# Reading mutations in a minibinder against a TonB C-terminal domain

The target is the C-terminal part of a TonB protein from Chryseobacterium, and the binder is a helical miniprotein of 64 residues.

Target sequence: MKKIVTFALCLGFGLTFSQTNQPETTYNPDNNTENTFTTPVEYPGGMTALRQDISKIFDLSCMEKASGTSKSLTSFDVNTDGSISSISTTGNNPALNKEMDRVMNASKKRWKPATKNGQSIKSTYNVPMTFKNY

Starting binder: KFSKEEREELRKKFKMFINEMEEANPGFPKNSKEFDEAFKEFLKMLEANDGKIDFKLFKALYSL

A model of the two together, with the target as the first chain:
Amino acid sequence: MKKIVTFALCLGFGLTFSQTNQPETTYNPDNNTENTFTTPVEYPGGMTALRQDISKIFDLSCMEKASGTSKSLTSFDVNTDGSISSISTTGNNPALNKEMDRVMNASKKRWKPATKNGQSIKSTYNVPMTFKNY
Amino acid sequence: KFSKEEREELRKKFKMFINEMEEANPGFPKNSKEFDEAFKEFLKMLEANDGKIDFKLFKALYSL
């Protein structure tokens, strides 16, 4: 019966804590490698501002002939100076992909880069779009 | 930027559109709290676009 306690360790831990977010890593000594403090990439003004800024650039005519669901994922690097680069869009609608590429390339606002131990680092950010054309 | 009367008219139009979308494609905001949050974002996006925004575009961006 004490062996059942061992099973519960594995099950309970995996189930409840999203060990997916690395509990031992989170617990690891915050010394050298685990002695890191990171902040995420942010858009100035948050998602509300990002939505508004995209809405000002996006030309909905690209969706005139779309039917069903169109999805895209635009990926880019946020540089340490807040500029974005390496913009690439994938998805099931070429017109949407091209428009999202254009939109992100036309965006001029500086992002807040991610940081590691107080220093800006280059990182990847993703912008998904979903249009339901029913 | 919108007067109280303008906001009430916009709220009615927004509600009509949400109801039409729910009939054709259920899954957009269904409770009053989600509705109010979406309407606030809609007003912000309208204001940012000089009072003109396509509802399909708003819906796509709100899901972002």

The site combines a target helix running from M47 to K56, the nearby F58 and L60, and a strand containing V127, P128, M129 and F131. The starting binder meets it mainly with its second and third helices. All structures and binding changes here come from computer prediction, with nothing measured at the bench.

Each variant is built on the baseline, the best design so far, and compared with it. Mutations are always in the binder, and the residues they contact belong to the target.

## K44S + L64F

Q: Binder K44, in helix 2, grazes target T48 and Q52, while the terminal L64 rests on M47, V127 and P128. What do serine and phenylalanine do here?

A: The variant scores about level with the baseline, which stays. The binder shifts, S44 hydrogen-bonds to Q52, and F64 adds L50 to the leucine's contacts. This hydrophobic patch seems to have room for a ring.

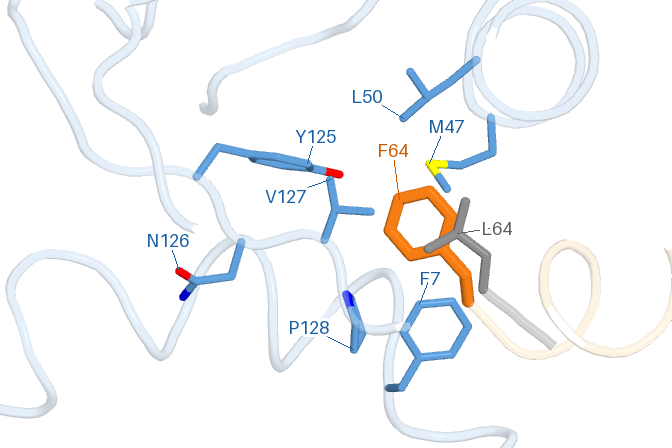
L64F near target M47, L50, V127 and P128, with the old side chain gray, the new one orange and target residues blue. In every panel, a dashed line is a polar contact in that particular model; a bond that most other predictions lack is treated as absent in the text.

## A24D + M45L + K56R

Q: Binder A24, in helix 1, has no lasting contact, M45 lies against target R51 and S55, and K56 leans on F131. How does this trio fare?

A: Predicted binding is stronger, and all three mutations enter the baseline. D24 forms a salt bridge with K132, L45 touches R51 and Q52, and R56 keeps F131 while hydrogen-bonding to N133. Binder A60 also gains M129. The new polar links may secure the end of the target strand, though no mutation can be credited alone.

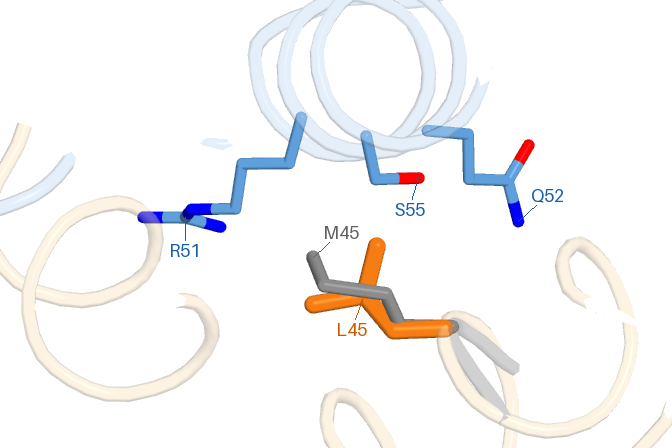
M45L with target R51, Q52 and S55, the old binder overlaid on the new pose.

## D24Q + L64T

Q: Binder D24 pairs with target K132, and L64 covers M47 and P128. What follows when both become neutral and polar?

A: Predicted affinity falls sharply. The binder moves, with Q24 only brushing Y134 and T64 only brushing P128. Losing a charge pair and a hydrophobic contact together probably loosens both ends of the interface.

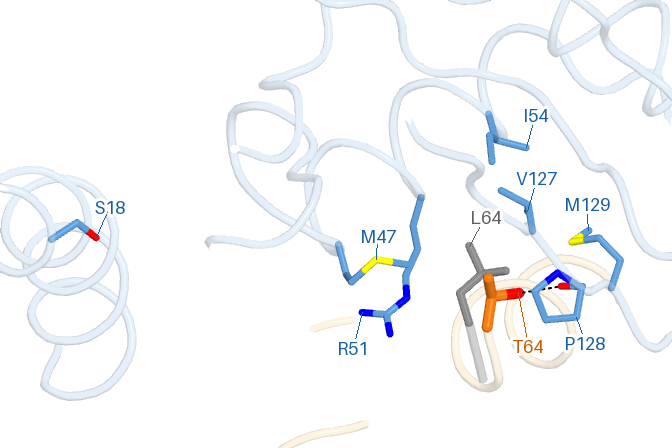
L64T among target M47, V127 and P128.

## K44F + L45D + D54Y

Q: In helix 2, binder K44 touches target T48, and L45 touches R51 and Q52. D54, in a loop, meets target L60. What happens with two aromatics and an acid?

A: The variant scores far below the baseline. It has no reliable placement, so its contacts cannot be read. Aspartate may be a poor substitute for leucine's nonpolar surface, even beside an arginine.

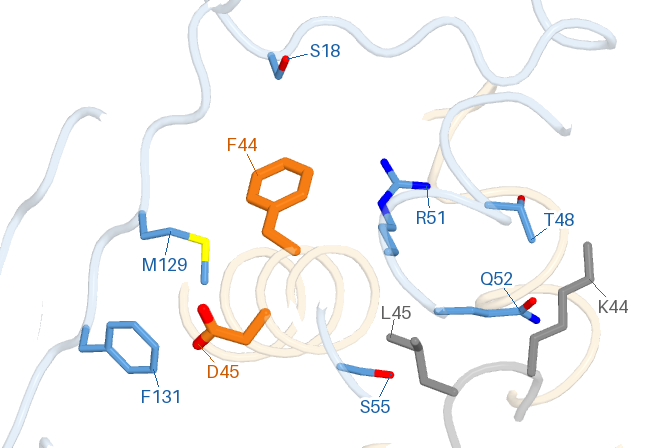
L45D and K44F near target T48, R51 and Q52, overlaid on the baseline pose.

## K33P + L57F + L61F

Q: Binder K33 makes no regular contact. In helix 3, L57 touches target F58 and F131, and L61 nestles among R51, I54, S55 and M129. How do a proline and two rings fare?

A: Predicted binding is much weaker, and the docking is uncertain. The rings may overfill the space between target helix and strand, or proline may disturb binder helix 2.

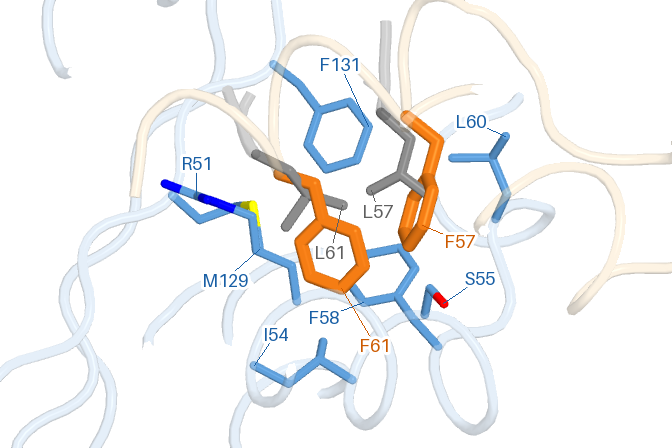
L61F and L57F beside target I54, F58, M129 and F131.

## K33R + E41P + A60L

Q: Binder K33 has no stable partner, E41 hydrogen-bonds to target T48 and pairs with R51, and A60 sits against M129 and F131. What is the effect of replacing them?

A: The set is predicted to be very harmful, leaving no dependable model of the complex. Proline removes E41's polar links and may kink helix 2, while leucine could crowd the strand.

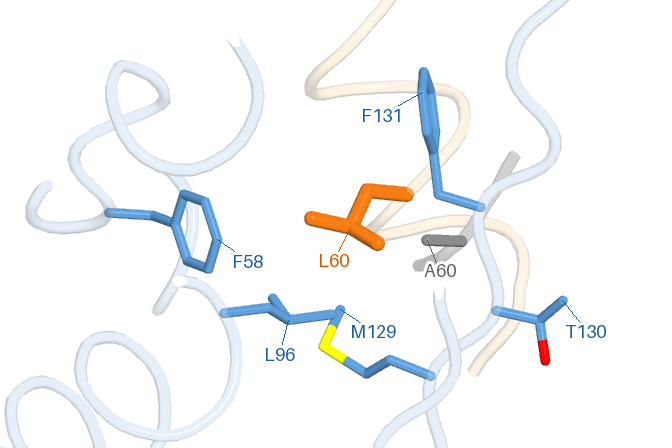
A60L facing target M129, T130 and F131.

## Y62R + L64Q

Q: Binder Y62 hydrogen-bonds through the backbone to target R51, and L64 contacts M47 and P128. What do arginine and glutamine bring?

A: Predicted affinity drops steeply, and no binding mode is trustworthy. Glutamine probably suits the nonpolar patch poorly, and a positive charge near R51 may be repelled.

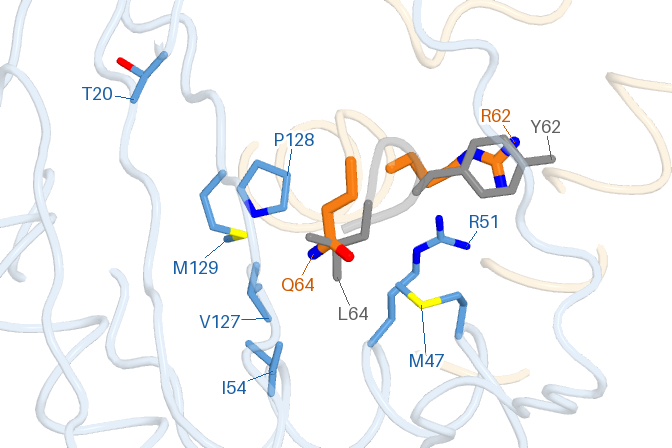
L64Q and Y62R near target M47, R51 and P128.

## D24K + L64V

Q: Binder D24 has its salt bridge to target K132, and L64 rests on M47 and P128. What comes of reversing the charge and shortening the hydrophobe?

A: This variant underperforms badly in silico. In a shifted complex, K24 merely skims Y134, and V64 touches M47 and V127 but not P128. Like charges probably keep K24 from K132, and valine may be too short to span its patch.

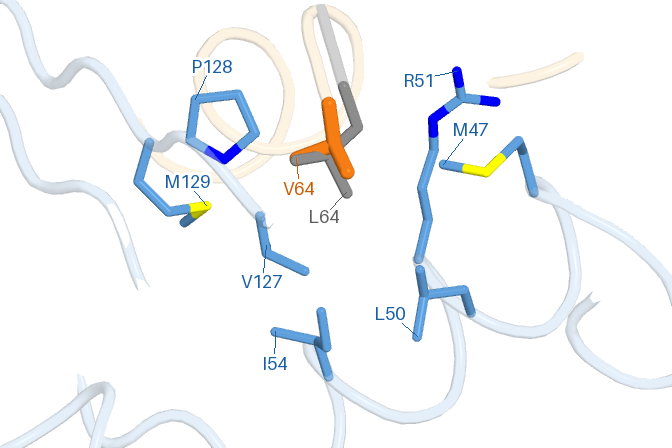
L64V with target M47, V127 and P128.

## A48R + A60S + L61I

Q: Binder A48 touches target Q52, A60 touches M129 and F131, and L61 sits among R51, I54, S55 and M129. How does this combination compare?

A: It scores far below the baseline and cannot be placed with confidence. Isoleucine branches closer to the backbone than leucine and may fit differently, but the long arginine or polar serine could equally be responsible.

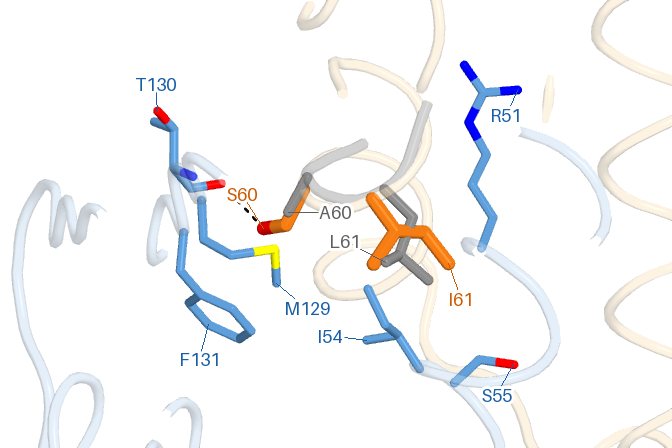
L61I and A60S near target I54, M129 and F131.

## D24S + L57E

Q: Binder D24 pairs with target K132, and L57 lies against F58 and F131. What if they become serine and glutamate?

A: Predicted binding is far weaker, with no credible docked structure. Burying a charge against two phenylalanines is likely costly, and serine cannot form the salt bridge.

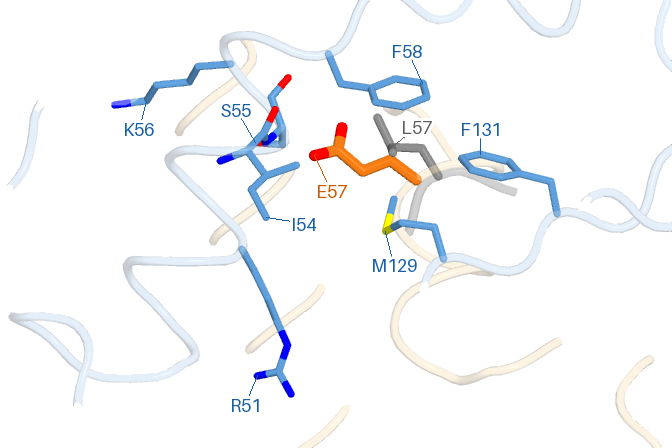
L57E beside target F58 and F131, overlaid on the baseline pose.

## L45F + D54F + L61Y

Q: Binder L45 contacts target R51 and Q52, D54 contacts L60, and L61 contacts R51, I54, S55 and M129. How do three aromatics perform?

A: They underperform by a wide margin in silico, and the binder's position is unresolved. As with the earlier phenylalanine, a ring at 61 may be too big, though neither is tested alone.

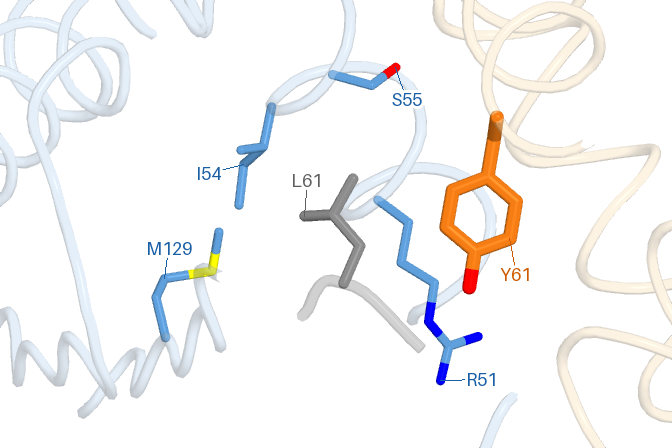
L61Y among target R51, I54, S55 and M129, overlaid on the baseline pose.

## L57Y + S63D

Q: Binder L57 touches target F58 and F131, while S63, late in helix 3, grazes S18. What do tyrosine and aspartate change?

A: Predicted affinity falls a long way. Y57 adds S55 and target L60, and D63 finds no lasting partner. The binder moves and its L61 loses M129, suggesting that the ring gains contacts at a neighbour's expense.

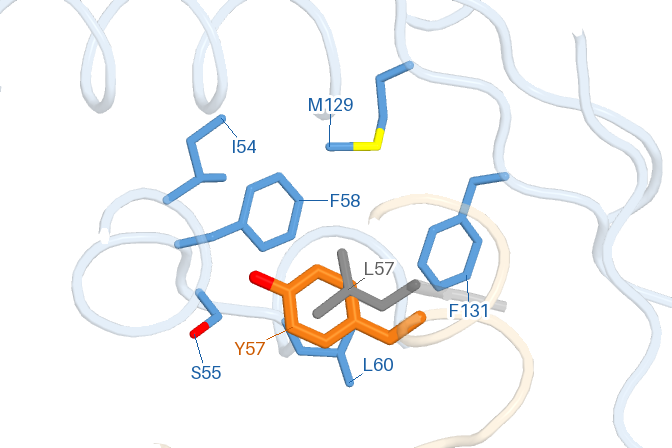
L57Y with target S55, F58, L60 and F131.

## F42Y + I53M

Q: Binder F42, in helix 2, makes no regular target contact, and the loop residue I53 only brushes S55. What is expected of tyrosine and methionine?

A: The variant outperforms the baseline in silico, and both mutations are carried forward. Y42 still has no regular partner and M53 still only brushes S55, so the contacts do not explain the gain.

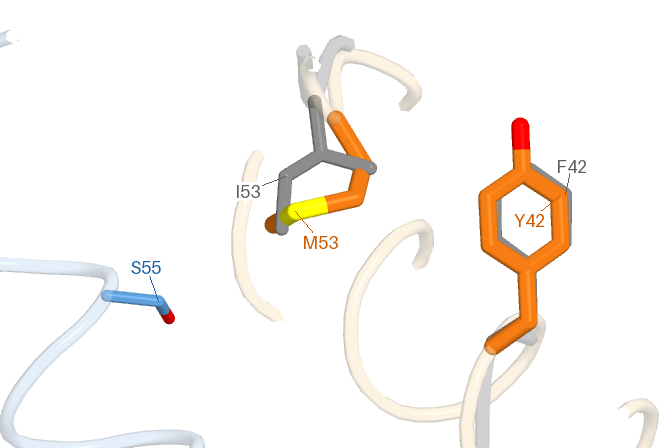
I53M and F42Y, shown with target S55.

## D24S + A48V + R56H

Q: Binder D24 pairs with target K132, A48 touches Q52, and R56 contacts F131 and N133. How does exchanging all three turn out?

A: The set is predicted to be harmless, but the baseline stays. S24 forms a backbone hydrogen bond with K132 and another bond with N133. V48 adds target K56, and H56 bonds to the K132 backbone and touches Y134. These links may compensate for the salt bridge, which makes L57E the likelier problem in D24S + L57E.

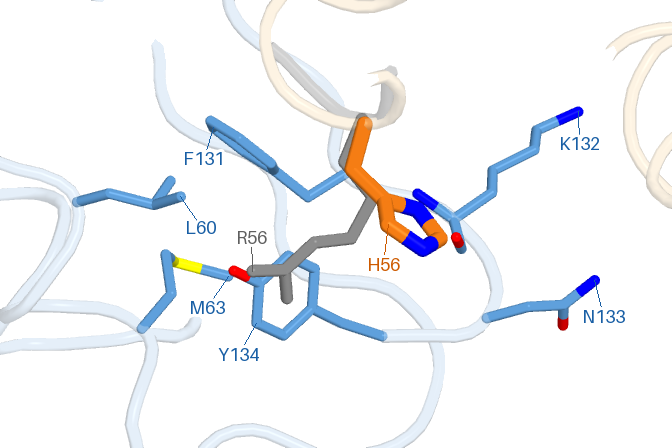
R56H near target F131, K132, N133 and Y134.

## L57F + K59Y

Q: Binder L57 rests on target F58 and F131, and K59, also in helix 3, has no stable contact. What do two rings do here?

A: Predicted binding is weaker. F57 adds S55 and target L60, Y59 meets K132, and binder L64 gains contact with R51 and M129. However, the binder shifts and loses the D24 salt bridge, N49's packing against S55 and A60's against M129. Added bulk seems to displace existing contacts.

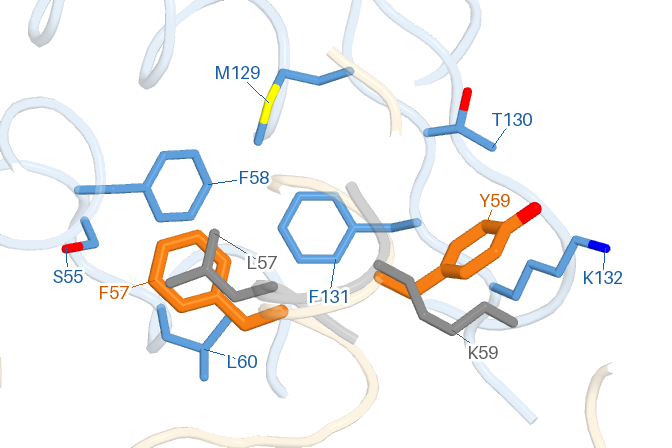
L57F and K59Y with target F58, L60, F131 and K132.

## D24L + A60G

Q: Binder D24 is paired with target K132, and A60 fits against M129 and F131. What results from leucine and glycine?

A: The variant scores below the baseline. L24 touches K132 without a charge pair, and G60 barely reaches the strand. Binder L57 loses F131, and L64 loses V127. Alanine's methyl may help seat helix 3, and glycine also tends to destabilize helices.

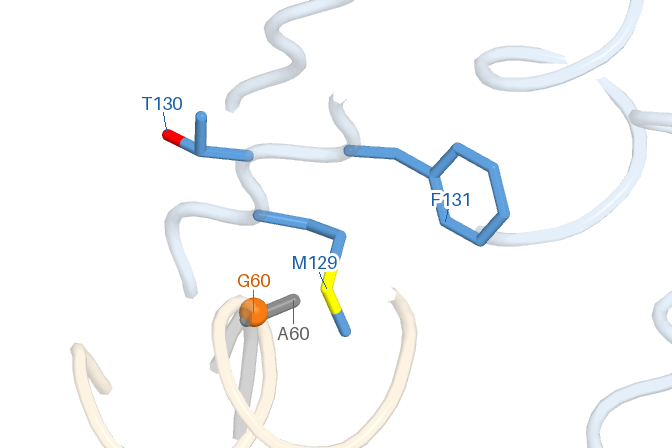
A60G opposite target M129, T130 and F131.

## D54R + A60Y

Q: Binder D54 touches target L60, and binder A60 touches M129 and F131. How do two larger side chains fare?

A: The pair is predicted to be very harmful. R54 keeps the aspartate's contact, and Y60 adds F58 and T130. As the binder moves, L64 gains M129, but D24 loses its packing against K132, L57 loses F131 and L61 loses M129. Tyrosine may wedge helix 3 away from the strand.

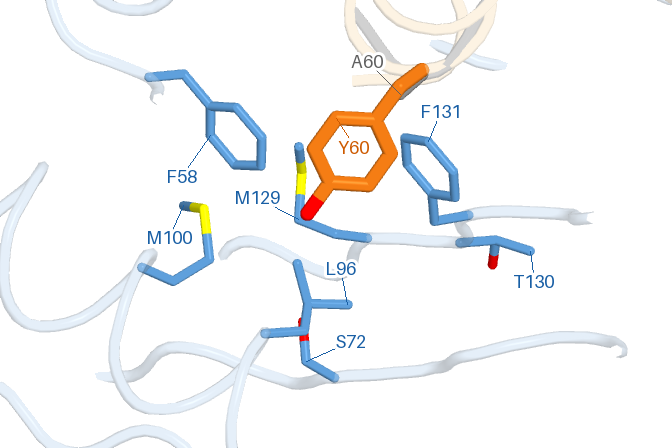
A60Y with target F58, M129, T130 and F131, the old binder overlaid on the new pose.

## A48S + D54L + R56Y

Q: Binder A48 meets target Q52, D54 meets L60, and R56 leans on F131 while bonding to N133. What is the outcome of these swaps?

A: Predicted affinity plunges, and no docking is convincing enough to show why. Aspartate may help shape the loop before helix 3, since every variant replacing it scores far lower, although always alongside other mutations.

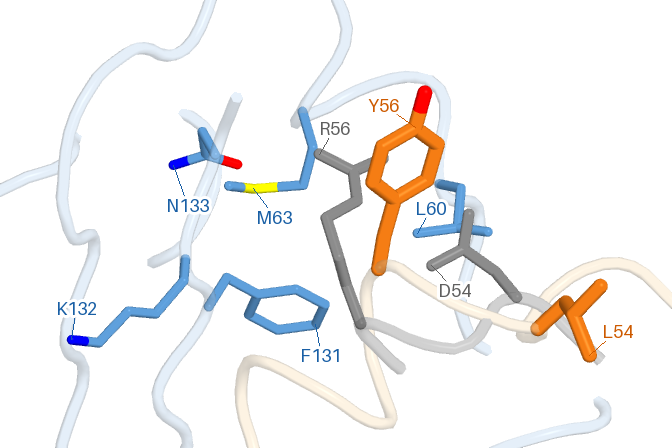
R56Y and D54L near target L60, F131 and N133, overlaid on the baseline pose.

## A48H + L57I + A60L

Q: Binder A48 touches target Q52, L57 touches F58 and F131, and A60 touches M129 and F131. What happens when both alanines grow and the leucine becomes its isomer?

A: The variant scores far below the baseline. H48 adds target K56, I57 trades F131 for target L60, and binder L60 adds F58. Binder M21, R56 and L64 also gain contacts, but N49 loses packing against S55, L61 loses M129, and Y62 loses its bond to R51. Bulk at 60 again seems to unseat L61.

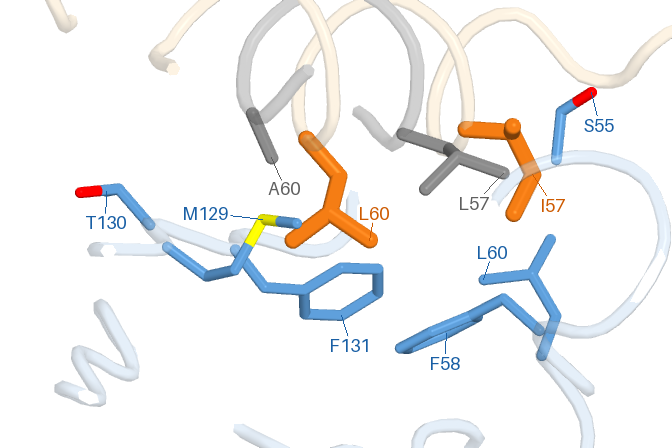
A60L and L57I beside target F58, L60, M129 and F131.

## What this target wants from a binder

The best design carries A24D + F42Y + M45L + I53M + K56R. It scores far above the starting binder, and its interface is modelled with confidence.

Final binder: KFSKEEREELRKKFKMFINEMEEDNPGFPKNSKEFDEAFKEYLKLLEANDGKMDFRLFKALYSL

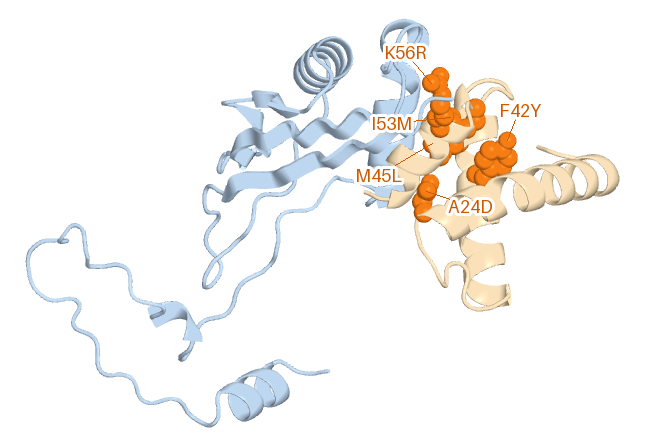
The final complex, with the target pale blue, the binder pale orange and side chains changed from the start as orange spheres.

Since mutations always come in groups, the preferences at single positions are inferences. The predictions favor a closely fitted hydrophobic face on binder helix 3: leucine at 57 against target F58 and F131, a small alanine at 60 against M129 and F131, and leucine at 61 among R51, I54, S55 and M129. Position 64 appears to need a sizeable hydrophobe for M47, V127 and P128, with leucine or phenylalanine both acceptable.

Around this core, the predictions favor polar partners. Binder E41 engages target T48 and R51, N49 bonds to S55, and L61 and Y62 make backbone hydrogen bonds with R51. D24 and R56 hold target K132 and N133, although serine and histidine serve comparably in one combination. Binder L45 and A48 lie along the target helix, D54 is worth keeping beside target L60, and Y42 with M53 is favored for reasons the contacts leave open.

The predictions disfavor rings at 57 and 61, charge at 57, bulk or glycine at 60, short or polar side chains at 64, lysine facing target K132, and proline in helix 2. A larger side chain that touches more of this target often accompanies weaker predicted binding, so check what its neighbours lose.